Substitutions in a minibinder against a DUF2383 domain-containing protein

The target was a DUF2383 domain-containing protein from Xanthomonadales.

Target sequence: MSTTSNLKDLIELLNDGEKFYDEAATKVKTAAYADLFRRMARQKQAIASDLSARLAAYGETAPQGGTMLGSLRKFYTDMRASMTKDNEAVYVGQLEQTEDRILEAFRDDLTQSEDMELRRIAERHYPDLKRTHDEMRDLKRRLAA

Starting binder: KLSKEKREKYEEKLAELGAKYLRKNGGSISEEEAKEFGREAVDAYDDEEDVKKFIKLFRKALQ

The predicted pose of the binder on its target:
């Protein structure tokens, strides 16, 4: 797949994540989780901004929204949450799956890119992205116990 | 636990419902994305009764 096609896909996935985290932050009761989700949304926004700037250097326009599948996943998650008193495990579980998708795409598309600037963007963001992915995985596990 | 046949049945039903949701909201997804969604949705549940309850809720939401 082309470099610009991969960038557009990854930006859309990051936009999905940003929206999903922001919306979930309004729906969970635990303030610490809402604060975490808002920080995660800003992280995704920052990465998407860097990638959008690189995409513009190719003469391409960054997608402004997320994916249709991402919209479906948010709707589906809200329905699942409505079926339980403790919605936090539902939101964390789905957000962790989103983290998996983002981390995988980040590795596959940026860290191995022929474009040195994309590799530099990856090096700048990857340590935090990996750390926050692991934080969400650990939180998911605690709430499943 | 779900049998393989029942899992596939529910995955297909949820893929159809997901695609229908998006059509009603002015969008669409590929057949492969719909199947991916179906698998994810079934994987969220431990037993058949929870999956069936969710499918019923989803259908109602689309009416």
């Amino acid at each position: 797949m082309s470099t610009t096609s991969n960038l557009k896909d990854l930006i859309e996935l990051l936009n999905d994540g940003e929206k999903f985290y922001d919306e979930a932050a309004t729906k969970v009761k635990t303030a610490a989780y809402a604060d975490l989700f808002r920080r995660m949304a800003r992280q995704k926004q920052a990465i998407a901004s860097d990638l959008s700037a690189r995409l513009a250097a190719y003469g391409e326009t960054a997608p402004q929204g997320g994916t249709m599948l991402g919209s479906l996943r948010k709707f589906y998650t809200d329905m699942r949450a409505s079926m339980t008193k403790d919605n936090e495990a539902v939101y964390v579980g789905q957000l962790e799956q989103t983290e998996d998708r983002i981390l995988e795409a980040f590795r596959d598309d940026l860290t191995q890119s022929e474009d040195m600037e994309l590799r530099r963007i990856a090096e700048r963001h990857y340590p935090d992205l990996k750390r926050t992915h692991d934080e969400m995985r650990d939180l998911k596990r605690r709430l499943a116990a | 636990k779900l049998s393989k046949e029942k899992r596939e049945k529910y995955e297909e039903k949820l893929a159809e419902l997901g695609a229908k949701y998006l059509r009603k909201n002015g969008g669409s997804i590929s057949e492969e994305e719909a199947k991916e969604f179906g698998r994810e949705a079934v994987d969220a549940y431990d037993d058949e009764e929870d999956v069936k309850k969710f499918i019923k809720l989803f259908r109602k939401a689309l009416q």

All structures and shifts in binding described here came from computation, not from measurement.

The first mutant, E33L in the binder's second helix, was predicted to weaken binding. The glutamate had rested against target L69, whereas leucine only grazed it, and binder I29 lost contact with target M68. A more hydrophobic side chain did not bring better packing here.

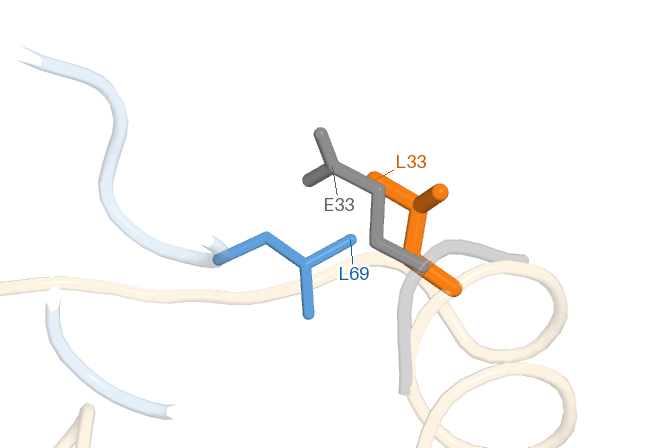
E33L beside target L69, with the old side chain in gray, the new one in orange and the target residue in blue. The close-ups each come from a single predicted structure, whose polar contacts are dashed; only those that persist from model to model count as bonds in the text.

With E40D, predicted affinity fell below that of the starting design. Both acids formed salt bridges with target R73 and R101, so the contacts left the drop unexplained. Aspartate is one methylene shorter and may have met the arginines with poorer geometry.

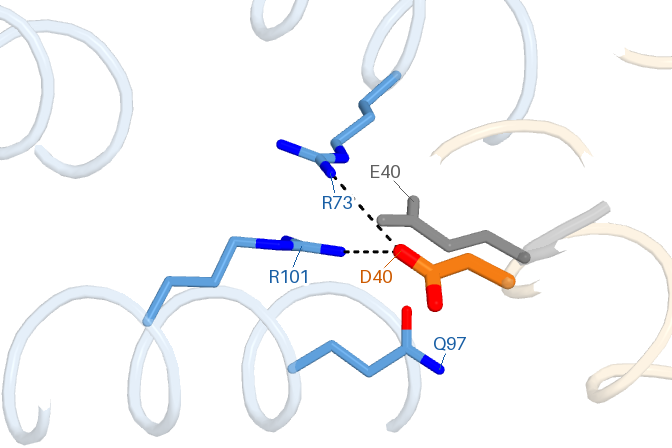
E40D with target R73, Q97 and R101.

Combining Y21W and F37W left predicted affinity about the same. The tryptophans kept the old contacts and added target S71 and L69, respectively. However, binder I29 lost target M68, binder E33 lost target L69, and binder E36 lost its salt bridge to target R73. Gains and losses may have cancelled, and the starting design remained the current lead.

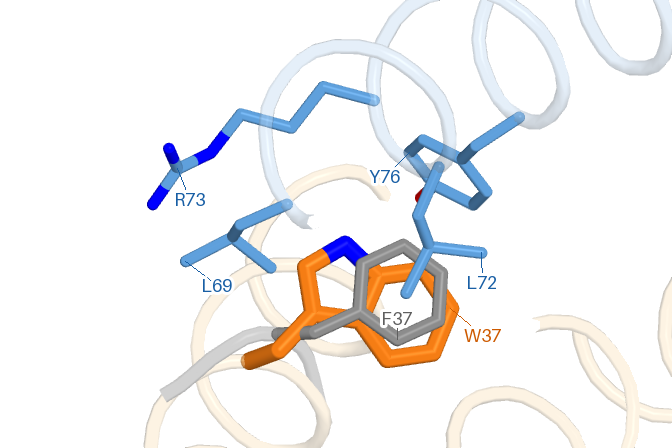
F37W among target L69, L72, R73 and Y76.

N25Q, in the binder's first helix, was expected to enhance affinity. Neither amide made a lasting contact with the target, so the interface offered no explanation. Glutamine generally suits helices better than asparagine and may have steadied the fold. This mutant became the current lead.

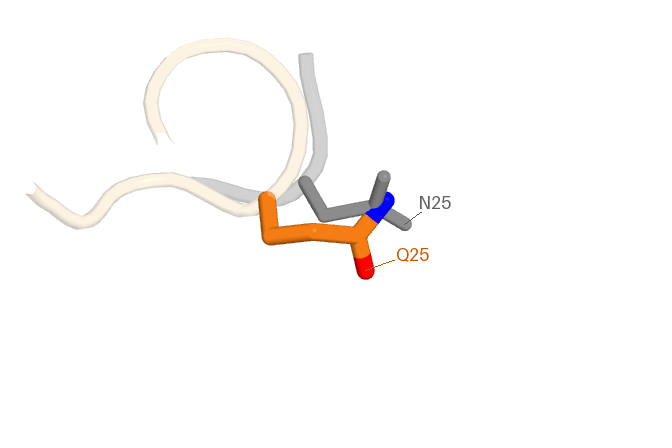
N25Q, with no target residue near enough to show.

G27I, in the loop after that helix, was predicted to destabilize the complex severely. Glycine had only brushed target M68, and the mutant could not be placed reliably on the target. The loop may need a backbone shape that glycine adopts more easily than other residues.

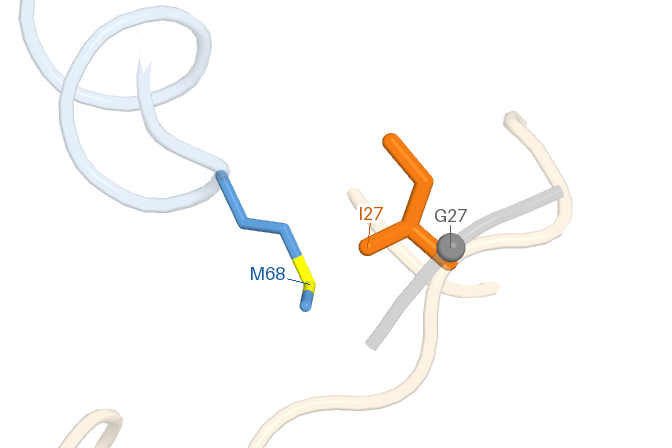
G27I and target M68.

Predicted affinity fell sharply with L22F. Leucine had nestled against target M68 and L72 from the first helix, while phenylalanine gave no trustworthy bound arrangement. The rigid ring was possibly too large for that space.

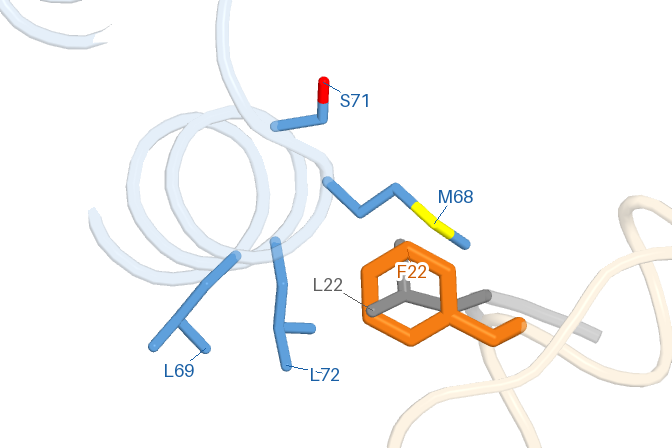
L22F alongside target M68, L69, S71 and L72.

The G27L mutant was expected to reduce affinity greatly. Leucine lay against target M68 more fully than glycine had, but binder E33 lost contact with target L69. The added packing apparently could not repay the cost of a side chain in this part of the loop.

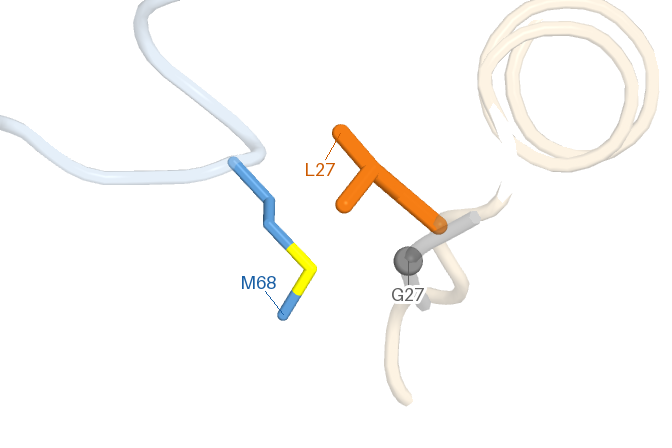
G27L next to target M68.

S28V, one step along the loop, made no real difference to predicted binding. Valine, like serine, only skimmed target M68, so its hydrophobic surface probably had little to bury against. It was not carried forward.

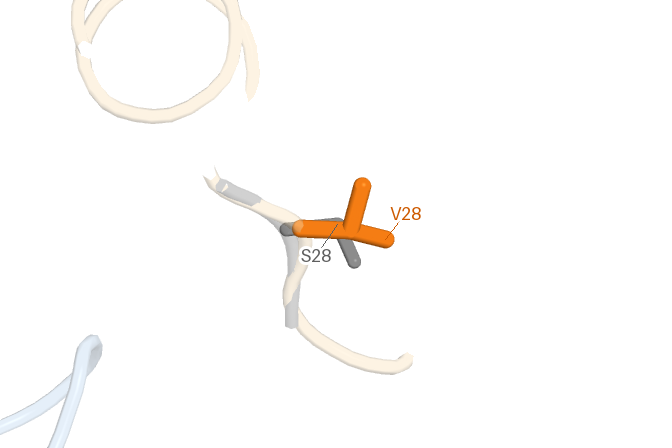
S28V, with no target residue within drawing range.

S28F was predicted to leave binding essentially unchanged. Even this large ring made only glancing contact with target M68, suggesting that the position pointed mostly away from the interface. The current lead kept its serine.

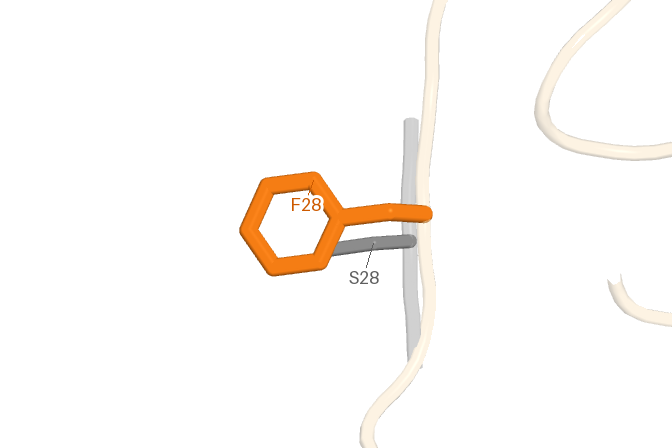
S28F, with the target too distant to be drawn.

Together, K13I and A19V were predicted to strengthen binding. Neither of these first-helix positions engaged the target consistently, before or after. The more hydrophobic residues may have improved the binder's own packing, though neither could be credited separately. Both joined N25Q in the current lead.

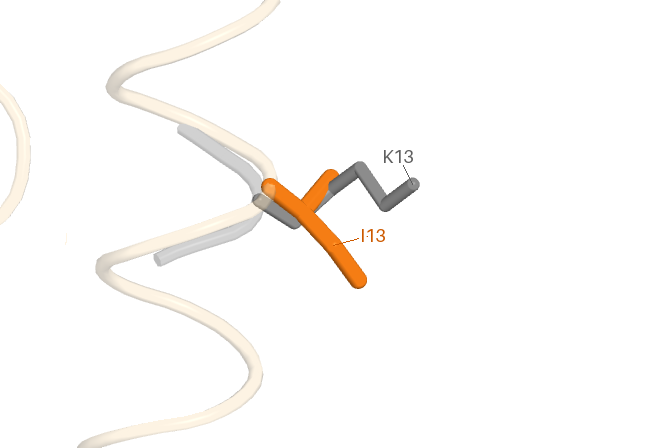
K13I, without any target residue close enough to display.

Predicted affinity rose with Y45M, in the loop after the second helix. Methionine leaned on target R80 as tyrosine had. Nearby, binder A41 gained a backbone hydrogen bond with target Y76, and binder A44 exchanged its packing against target R80 for a backbone hydrogen bond with it. The slimmer, more flexible side chain may have let the helix end settle into place. Y45M was added to the current lead.

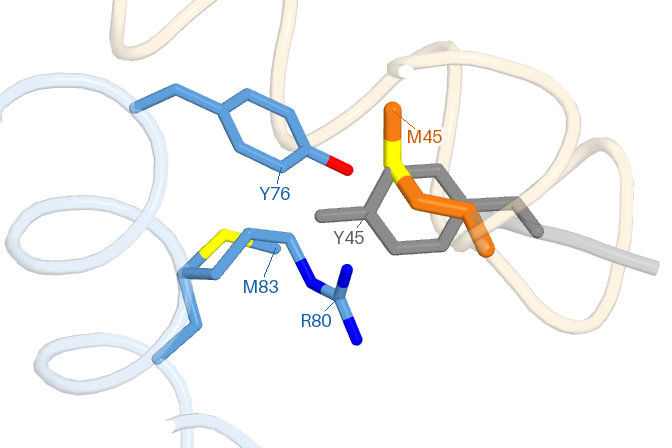
Y45M with target Y76, R80 and M83.

The pair F37L and L57V, in the second and third helices, was predicted to weaken binding substantially. At binder position 37, leucine kept target L72 and reached L69 and R73, but gave up Y76. At position 57, valine kept target M79 but lost M83. Among other shifts, binder A41 lost its hydrogen bond to target Y76, while binder L14 and F58 gained contacts with that tyrosine. Shrinking two hydrophobic residues probably left a poorer fit, although their shares of the loss were unresolved.

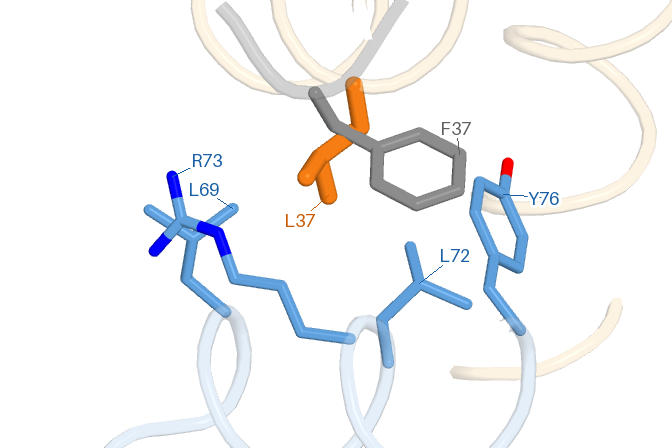
F37L among target L69, L72, R73 and Y76.

Y21D with F37M was expected to reduce affinity drastically. Binder Y21 had covered target L72 and F75, and binder F37 had covered target L72 and Y76. No dependable model of the mutant complex emerged. Removing two rings and putting a charge beside a hydrophobic patch were both plausible causes.

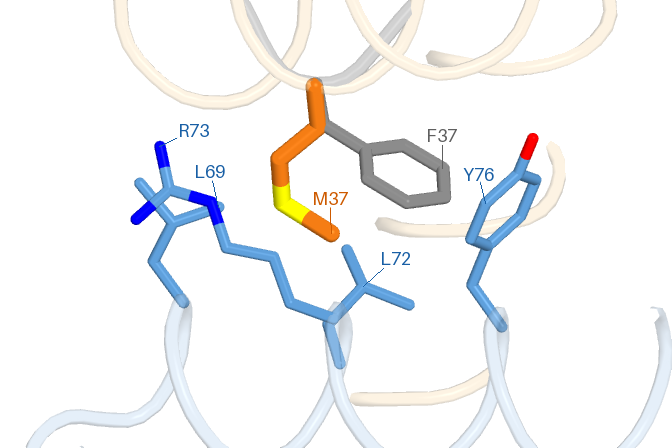
F37M, overlaid on the earlier design's pose, with target L69, L72, R73 and Y76.

In the second helix, E36D plus E40Q was predicted to destabilize the complex. The shorter aspartate lost the salt bridge to target R73, and the neutral glutamine held target R73 and R101 through hydrogen bonds instead of salt bridges. Lost charge pairing was the likely cost, from either substitution or both.

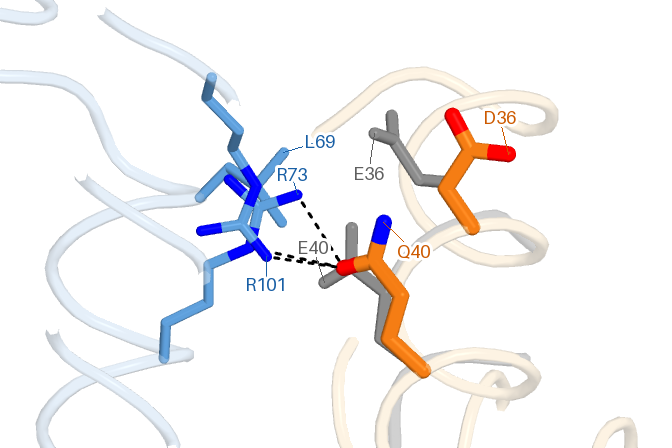
E40Q and E36D with target L69, R73 and R101.

When Y21M was paired with M45G, predicted affinity fell steeply. Methionine still touched target L72 and F75, but glycine hardly reached target R80. Binder A41 lost its hydrogen bond to target Y76, and a new salt bridge from binder D50 to target R80 did not compensate. The missing ring, a looser loop or both could have been responsible.

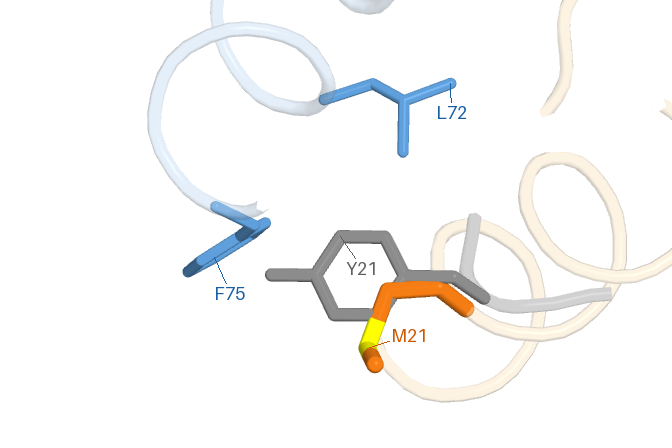
Y21M beside target L72 and F75.

A mutant carrying S28I and A44W was predicted to weaken binding greatly. Isoleucine, like serine, scarcely met target M68. Tryptophan, at the end of the second helix, kept contact with target Y76 and reached target Q94 and Q97, hydrogen bonding to the latter. However, the backbone hydrogen bond with target R80 disappeared, and binder I29 lost target L69. Since position 28 had tolerated other hydrophobic residues, the bulky tryptophan was the likelier cause, though it was not tested alone.

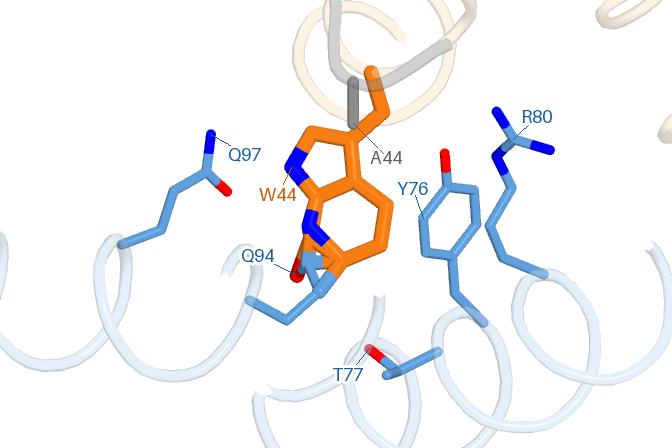
A44W with target Y76, T77, R80, Q94 and Q97.

G27V was expected to reduce affinity relative to the current lead. Valine pressed against target M68, which glycine had only brushed, so direct contact did not explain the loss. The penalty was milder than with isoleucine or leucine, but all three fitted the idea that this loop preferred glycine's small size or backbone freedom.

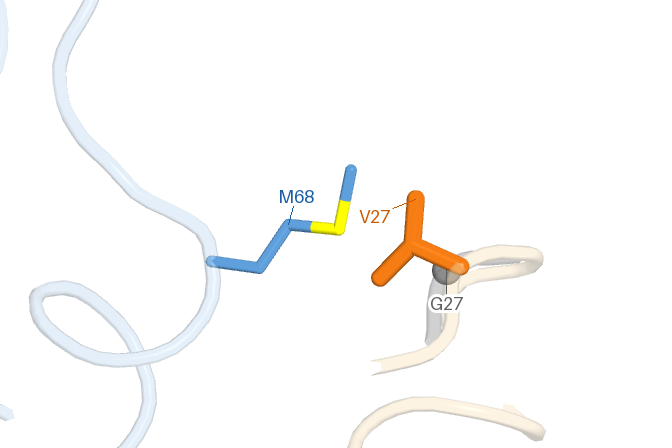
G27V next to target M68.

The best design overall carried K13I, A19V, N25Q and Y45M. Its predicted affinity was far above that of the start, and its interface was modelled with confidence.

Final binder: KLSKEKREKYEEILAELGVKYLRKQGGSISEEEAKEFGREAVDAMDDEEDVKKFIKLFRKALQ

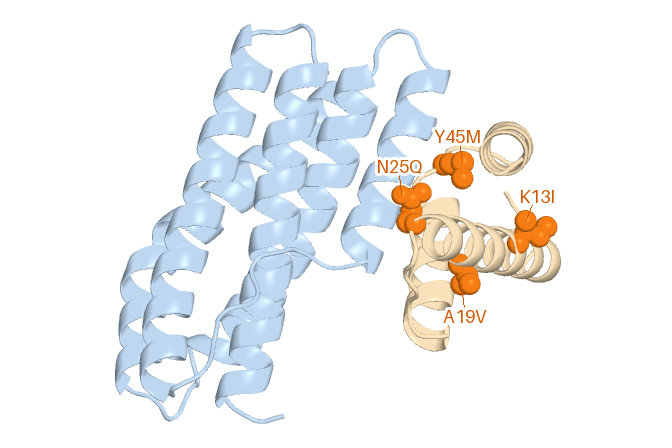
The whole final complex, with the target in pale blue, the binder in pale orange and side chains that differ from the start as orange spheres.

Against this target, the predictions favored a binder that covered the helical surface formed by target M68, L69, L72, F75, Y76, M79 and M83 with well-fitted hydrophobic side chains. Binder Y21, F37, F54 and F58 supplied aromatic rings, and L22, I29 and L57 supplied aliphatic packing, although I29, F54 and F58 were never varied. Beside that patch, the predictions favored glutamates: binder E36 and E40 to pair with the target's arginines R73 and R101, and binder E33 to lie against target L69.

Near target Y76 and R80, the preferred arrangement was small alanines at binder positions 41 and 44 with a flexible methionine at 45. Away from the interface, binder Q25 and the I13 and V19 pair improved predicted binding, perhaps through the fold, while position 28 accepted valine or phenylalanine without benefit. The predictions argued against branched hydrophobic residues at binder position 27, phenylalanine at 22, shortened or neutralized glutamates, paired reductions in the size of packing residues, and probably bulk at 44. Extra contact with the target was not enough when it came at the expense of the existing fit.